# Side-chain replacements in a minibinder for a PRC-barrel protein

The target is a PRC-barrel domain-containing protein from Phyllobacteriaceae.

Target sequence: MKSMSLVLAAAALASLSNVASAQTSTWVEVDDKTMVAPFNVDADRLEDMDVHNAAGQKIGEIEDVIGTDRAAATALVVDFDDQAGFGDRDDIIVPIERFSLDGVKLVLKDDAATVAAYEVYKD

Starting minibinder: GPRRFIRMLPDPPLRRLLERYAGMSDAEIRAELRGLSAAEREALRERLKAAIKHAKREYEKLREAEGMAAYRDYLAFKRFAQRISKWLKRQ

Computed backbone of the complex, before any changes:
């Protein structure tokens, strides 16, 4: 019997322990100079942007660029403006694929009803 | 606490302001902010955003050596600065 199977099983258990820790959905900030592939800009630039609806009206500001890994952005934290109809002053985690970059404008595709279902960002 | 990253700020007037605010209650800070004009509020918000970015970059430099200790101080500063920024936005 090749005892290599037992060693691999032990290594797999150690890997599962690391995966289980990552599965607690801990959000981390993406490093400033990390390129955010969908938009071809770095996280530092995204953090400067306002959020607009499809009609071109400003509805909020980006507070943070986050992911499960500091090298890969998967969501943006949005502080919606009070008058924009998106609810209270809580910061909302919005998946990065719900945005498009239209020239220099960051546009959110989702309406307030859809955003209401998204997770509130707690540091 | 937030004071480590306050002391590292490259903006001396903002550093002095935030050092003072760190010794004040939320109610005391908000009362002082109510006295600012709209232009002063927006200018201060811009400086606070820059300060948070600066703090994040300083944390990125420190995290290999200090890990969670630096992260906790950075996060305390970020929350402190963001709270002030949001009060300015709503007023």
């Amino acid at each position: 019997m090749k005892s290599m199977s037992l060693v691999l099983a032990a290594a797999a258990l150690a890997s599962l322990s690391n995966v289980a820790s990552a599965q607690t959905s801990t959000w981390v900030e993406v490093d400033d100079k990390t390129m955010v592939a969908p938009f071809n800009v770095d996280a530092d630039r995204l953090e400067d942007m306002d959020v607009h609806n499809a009609a071109g009206q400003k509805i909020g500001e980006i507070e943070d660029v986050i992911g499960t890994d500091r090298a890969a952005a998967t969501a943006l934290v949005v502080d919606f403006d009070d008058q924009a109809g998106f609810g209270d002053r809580d910061d909302i985690i919005v998946p990065i694929e719900r945005f498009s970059l239209d020239g220099v404008k960051l546009v959110l595709k989702d309406d307030a009803a859809t955003v209401a279902a998204y997770e509130v960002y707690k540091d | 606490g937030p004071r480590r990253f306050i002391r590292m700020l490259p903006d001396p007037p903002l550093r002095r302001l935030l050092e003072r605010y760190a010794g004040m209650s939320d109610a005391e800070i908000r009362a002082e902010l109510r006295g600012l004009s709209a232009a002063e509020r927006e200018a201060l918000r811009e400086r606070l955003k820059a300060a948070i970015k600066h703090a994040k970059r300083e944390y990125e430099k420190l995290r290999e050596a200090e890990g969670m200790a630096a992260y906790r101080d950075y996060l305390a500063f970020k929350r402190f600065a963001q709270r002030i920024s949001k009060w300015l936005k709503r007023q």

All structures and binding outcomes here are computed; none has been measured.

## L75→I/R90→V

Swapping in L75→I/R90→V is predicted to weaken binding. On binder helix 5, L75 rests against target D123, whereas isoleucine only grazes target E29. R90 brushes target D82 and R89, and valine makes no lasting contact. The starting design remains the current lead.

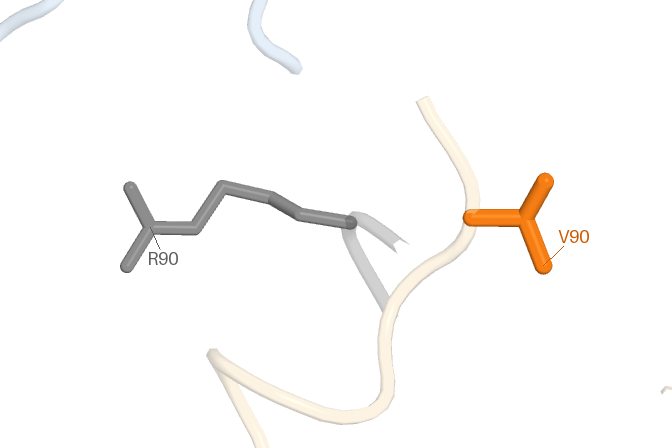
R90→V, with the old binder laid onto the new pose and no target residue near enough to draw; close-ups show old side chains gray, new ones orange and target residues blue. The close-ups each come from a single predicted structure, whose polar contacts are dashed; the discussion ignores those that don't recur across predictions.

## K53→Y/R57→H

Introducing K53→Y/R57→H sharply lowers predicted affinity. On helix 4, K53 forms salt bridges with target D44 and D48, and R57 with target D32 and D44. Tyrosine keeps a hydrogen bond and packing with D44, and histidine a hydrogen bond to D32. These largely neutral groups probably compensate the clustered carboxylates poorly.

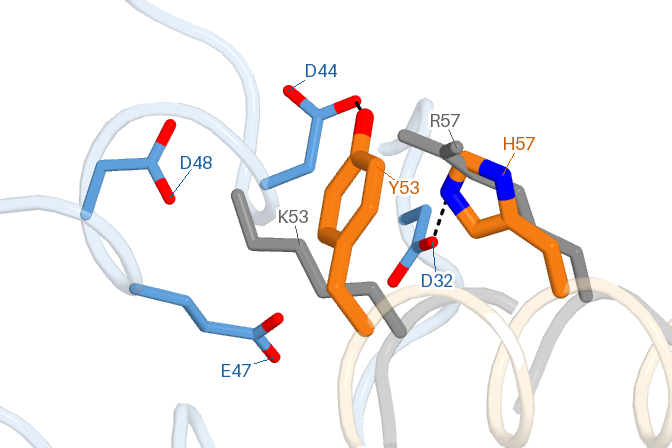
K53→Y/R57→H beside target D32, D44, E47 and D48.

## G23→D/R63→E

The G23→D/R63→E variant is modelled as engaging the target less strongly than the current lead. Position 23, on helix 2, stays out of contact. Binder R63 pairs with target D31 while lying against the like-charged target R70; glutamate pairs with R70 instead. That looks a fair exchange, but both replacements add negative charge against an acidic partner, which may explain the loss.

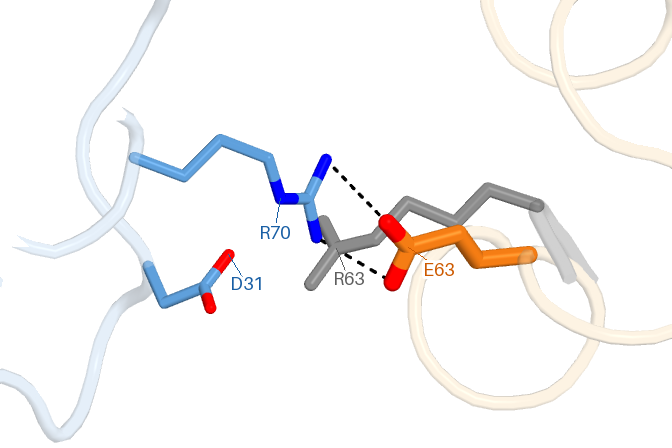
R63→E with target D31 and R70.

## K56→F/E60→M

The K56→F/E60→M variant appears, by prediction, to bind far less strongly, and it has no reliable pose. On helix 4, K56 bridges target D32 and E47 and hydrogen-bonds to the target V30 backbone. E60 bonds to the D32 backbone, despite its uncomfortable proximity to the charges of target D31 and D32. Neither hydrophobic side chain can reproduce those polar bonds.

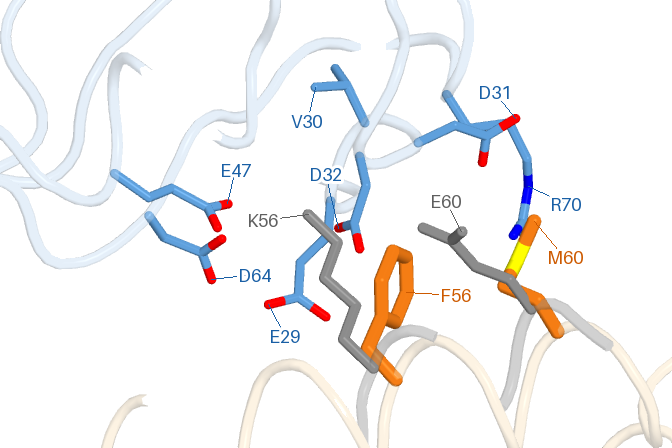
K56→F/E60→M among target E29, V30, D31, D32 and E47.

## E60→Q/Q82→R

Swapping in E60→Q/Q82→R yields a stronger predicted binder, which becomes the current lead. Glutamine keeps the packing on target D31 and the bond to the D32 backbone, sheds the repelling charge, and also hydrogen-bonds to the D32 side chain. On helix 5, Q82 only skims the target, while arginine bridges target E63, D79 and D91. Both changes make electrostatic sense, and I cannot divide the credit.

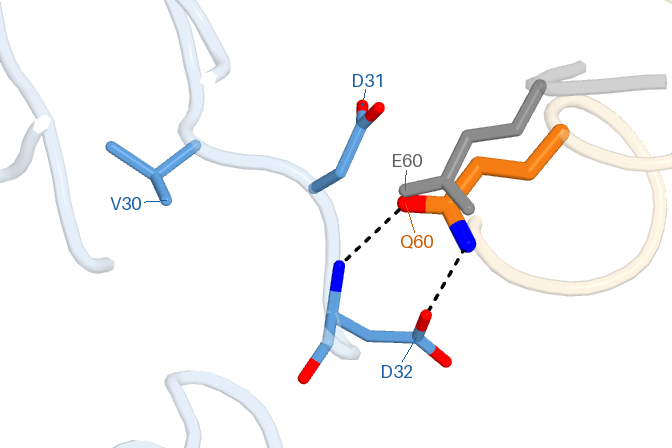
E60→Q next to target V30, D31 and D32.

## K56→Y/K86→I

Introducing K56→Y/K86→I greatly reduces computed affinity and leaves the placement uncertain. In the current lead, K56 holds target E47 and the V30 backbone, and K86 on helix 5 pairs with target D91. Removing both positive charges plausibly loosens both helices at once.

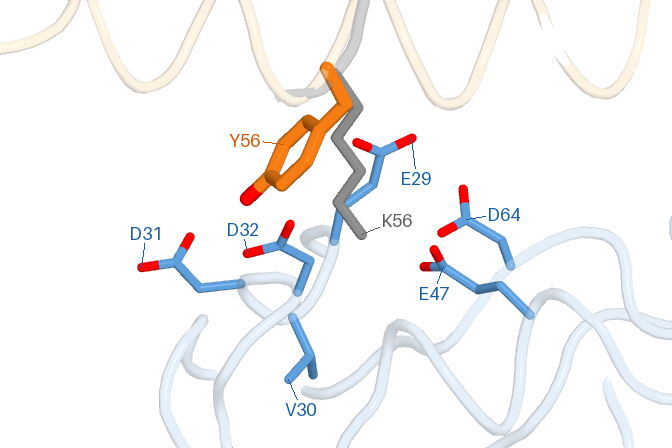
K56→Y laid onto the earlier design's pose, near target E29, V30, D32 and E47.

## K78→F/K86→T

The K78→F/K86→T variant is predicted to engage far less strongly than the current lead, again without a dependable pose. Binder K78 sits among target E29, D64 and D123, bridging them all, and phenylalanine offers those carboxylates no countercharge. Threonine likewise cannot replace the K86 salt bridge to target D91.

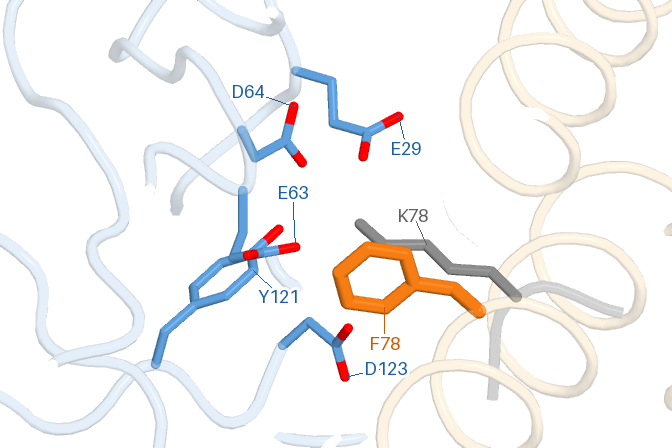
K78→F with target E29, D64 and D123.

## K49→M/R82→P

It seems from the model that K49→M/R82→P binds less strongly than the current lead. K49, on helix 4, pairs with target E61 and bonds to the I62 backbone; methionine merely brushes E61. Proline gives up the R82 bridges to target E63, D79 and D91, and may also strain helix 5.

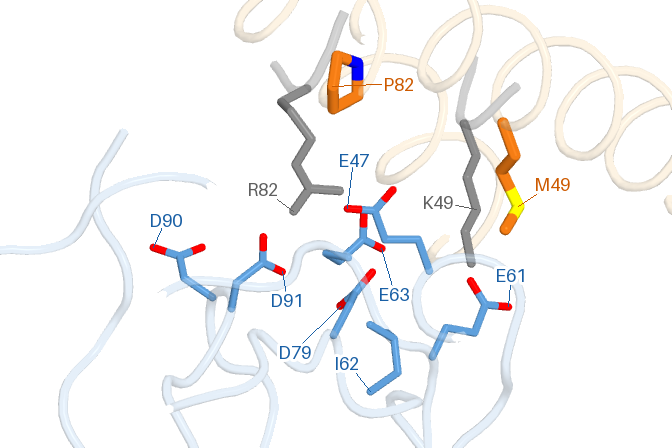
R82→P/K49→M facing target E61, I62, E63, D79 and D91.

## A43→R/L75→R

Swapping in A43→R/L75→R is expected to strengthen binding, and this design becomes the current lead. Where L75 hardly reaches target D123, arginine lies against it and bridges target E29, D64 and D123. Nearby, binder Y71 now settles onto target V28 and E29 and bonds to the E29 backbone. Position 43, on helix 4, makes no steady contact either way. The contacts point to R75, although R43 could help through overall charge.

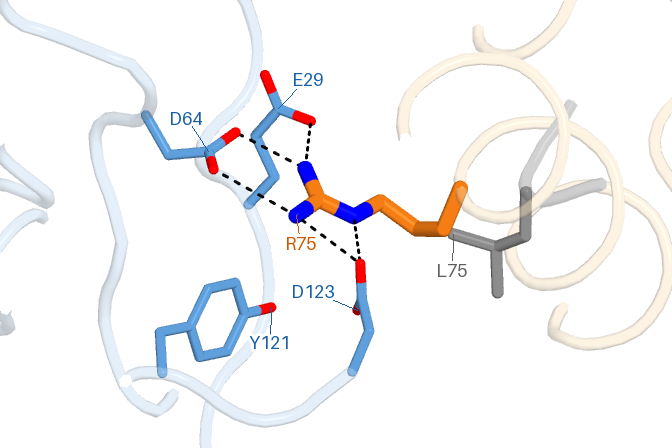
L75→R with target E29, D64, Y121 and D123.

## K49→F/R90→E

Introducing K49→F/R90→E cuts predicted affinity severely, and no convincing pose emerges. In the current lead K49 only just touches target E61, but R90 pairs with target D88. Glutamate there would face an acidic loop, so repulsion is a reasonable suspect, though the phenylalanine may contribute.

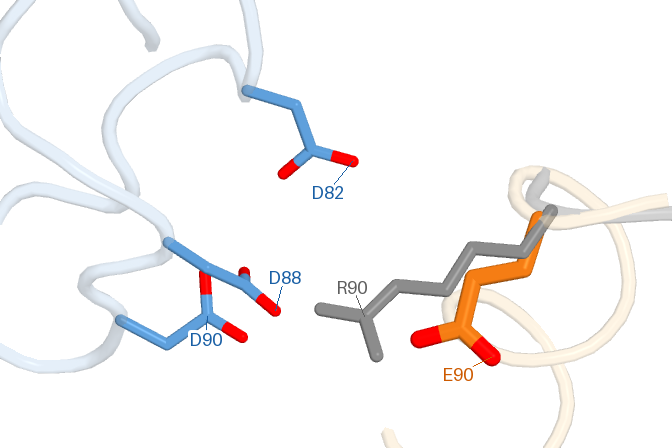
R90→E laid onto the earlier design's pose, near target D82, D88 and D90.

## Q60→V/R90→L

The Q60→V/R90→L variant engages the target less strongly than the current lead in the calculation. Valine loses the hydrogen bonds from Q60 to target D32, leucine loses the R90 bridge to target D88, and neither finds another partner. The binder shifts, and its K53 lets go of target D44 and D48, so the damage seems to spread beyond the replaced residues.

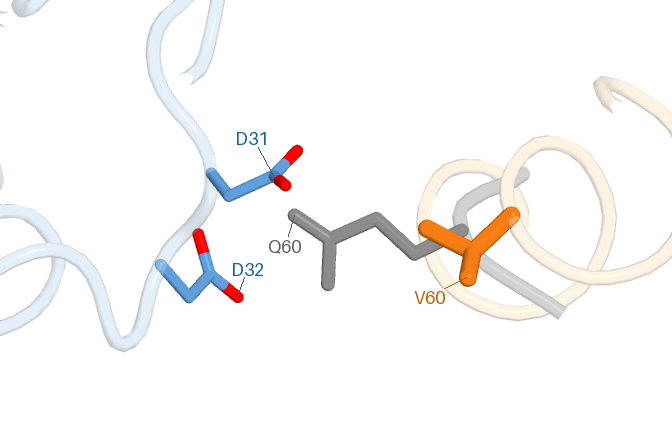
Q60→V beside target D31 and D32.

## R57→M/Y71→N

The R57→M/Y71→N variant looks a much weaker binder by prediction. R57 has only a glancing contact with target D32 in the current lead, and methionine has none. Asparagine loses the packing of Y71 on target V28 and E29, along with its backbone hydrogen bond. Binder K56 and R75 also lose their bridges to E29, suggesting that the ring helps organize this patch.

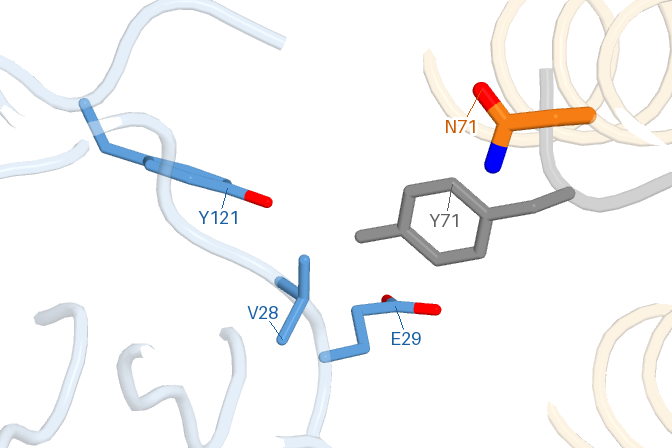
Y71→N with target V28, E29 and Y121.

## R82→K/R90→Y

Swapping in R82→K/R90→Y leaves a weaker predicted binder, in a shifted pose. R82 bridges target E63 and D79, whereas lysine takes target D64 and the E63 backbone. Tyrosine trades the R90 bridge to target D88 for packing on target E29, and binder Y71 slips off target V28. Keeping the charge at 82 does not preserve the arrangement, though either replacement could drive the movement.

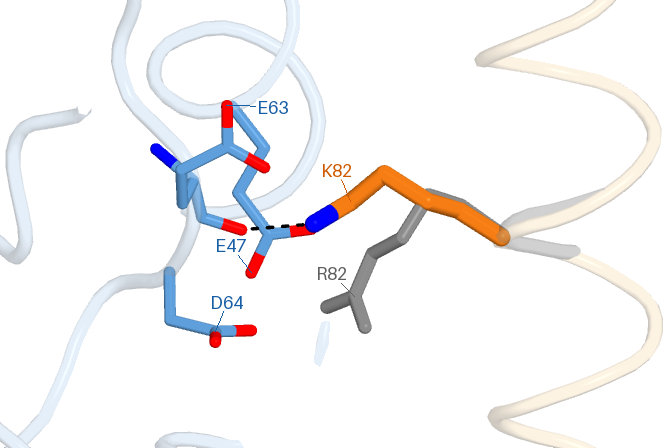
R82→K near target E47, E63 and D64, with the old binder laid onto the new pose.

## R63→E/R75→L

Introducing R63→E/R75→L lowers modelled affinity substantially. Binder residue 63 again switches from target D31 to target R70. Leucine makes no steady contact, forfeiting the R75 bridges to target E29, D64 and D123, and binder Q60 loses its bonds to target D32. The drop is larger than with G23→D/R63→E, which is consistent with R75 mattering, although the backgrounds differ.

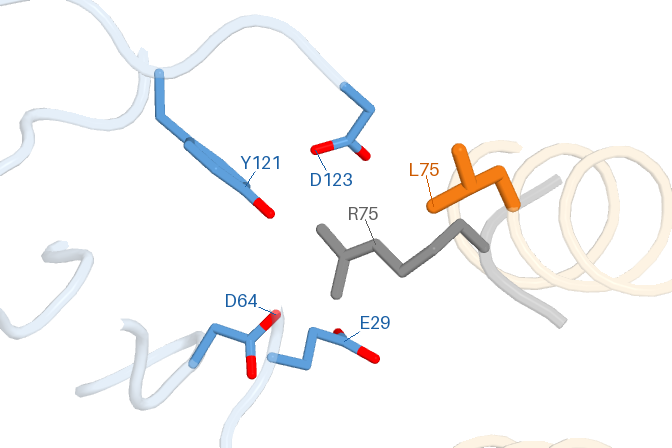
R75→L with target E29, D64 and D123.

## K56→R/K89→E

The K56→R/K89→E variant is computed to engage far more weakly than the current lead, with no trustworthy pose. K56 fits closely against target residues E29 to D32 and bridges E29 and E47; arginine keeps the charge but may fit less well. K89, on helix 5, pairs with target E61 and D81, which glutamate should repel. That reversal prevents a separate verdict on R56.

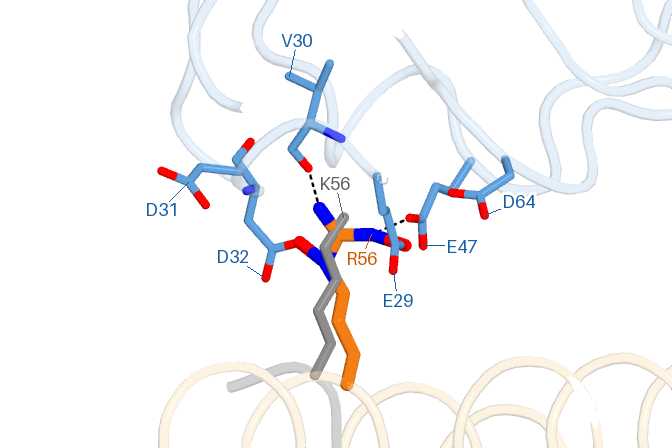
K56→R among target E29, V30, D31, D32 and E47.

## P2→F/K49→R

The model suggests that P2→F/K49→R binds more strongly, making it the current lead. Position 2, on helix 1, has no steady target contact before or after, and R49 loses even the slight touch of K49 on target E61. Binder K53 gains a hydrogen bond to the target D44 backbone, but the contacts do not really explain the improvement.

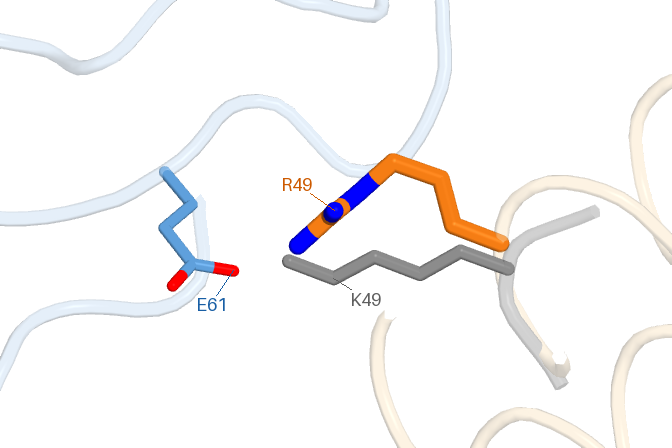
K49→R near target E61.

## K53→T/K56→Y

Swapping in K53→T/K56→Y gives a much weaker predicted binder. Threonine abandons the hold of K53 on target D44 and D48. Tyrosine bonds to target D31 and leans on target D32 and K33, but lacks the K56 bridges to target E29 and E47. The binder moves, picking up contacts with target R70 while its R45 loses target E61. The new contacts apparently cannot make up for the lost ion pairs.

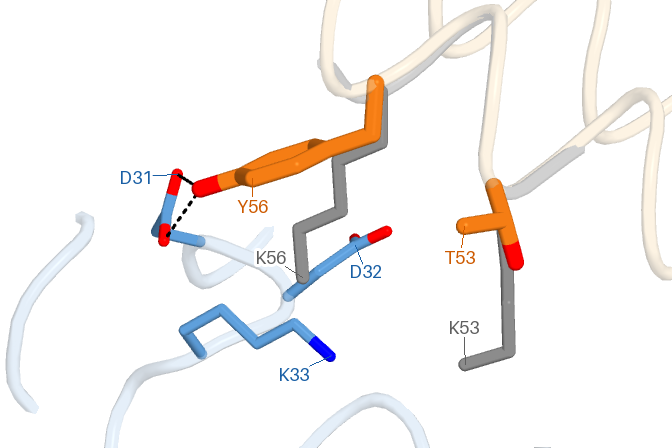
K56→Y/K53→T near target D31, D32 and K33, with the old binder laid onto the new pose.

## R63→E/R75→M

Introducing R63→E/R75→M causes a large fall in expected affinity. Binder E63 once more pairs with target R70 in place of D31. Methionine preserves the packing of R75 on target D123 but none of its salt bridges. Since it fares poorly alongside E63, as leucine does, position 75 probably needs charge as well as length.

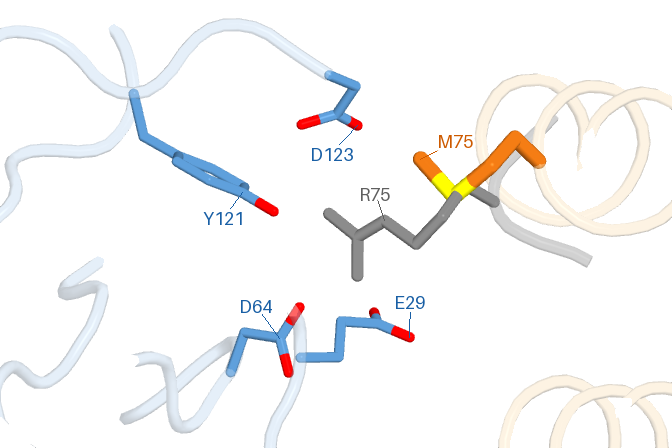
R75→M with target E29, D64 and D123.

## The final design

The best design carries P2→F/A43→R/K49→R/E60→Q/L75→R/Q82→R. It is predicted to bind far better than the start, with a confidently modelled interface.

Final sequence: GFRRFIRMLPDPPLRRLLERYAGMSDAEIRAELRGLSAAERERLRERLRAAIKHAKREYQKLREAEGMAAYRDYRAFKRFARRISKWLKRQ

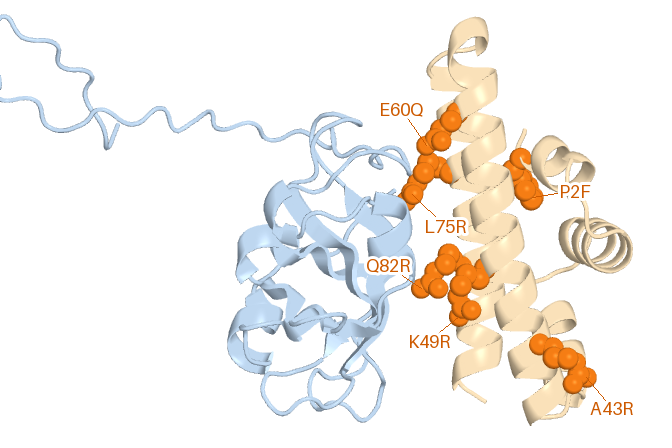
The whole final complex, with the target pale blue, the binder pale orange and side chains that differ from the start as orange spheres.

## What this target wants

The predictions favor long, positively charged side chains along binder helices 4 and 5, facing the target's carboxylates. On helix 4, R45 meets target E61, K53 meets D44 and D48, K56 meets E29 and E47, and R63 meets D31. Position 60 suits a neutral hydrogen bonder such as glutamine, next to target D31 and D32.

On helix 5, binder R75, K78 and R79 cover the patch formed by target E29, D64 and D123. Binder R82 and K86 share target E63 and reach target D79 and D91 respectively. Binder K89 pairs with target E61 and D81, and R90 with target D82, D88 and D90. Aromatic rings have a place at binder Y71 and Y74, which combine packing with hydrogen bonding around target E29.

The predictions disfavor acids at binder positions 63, 89 and 90, uncharged substitutes for the bridging lysines and arginines, and loss of the Y71 ring. Even designs with like-charge swaps at 56 or 82 fare worse. Because the replacements all come in pairs, the overall preference for positive charge is better supported than the verdict on any single position.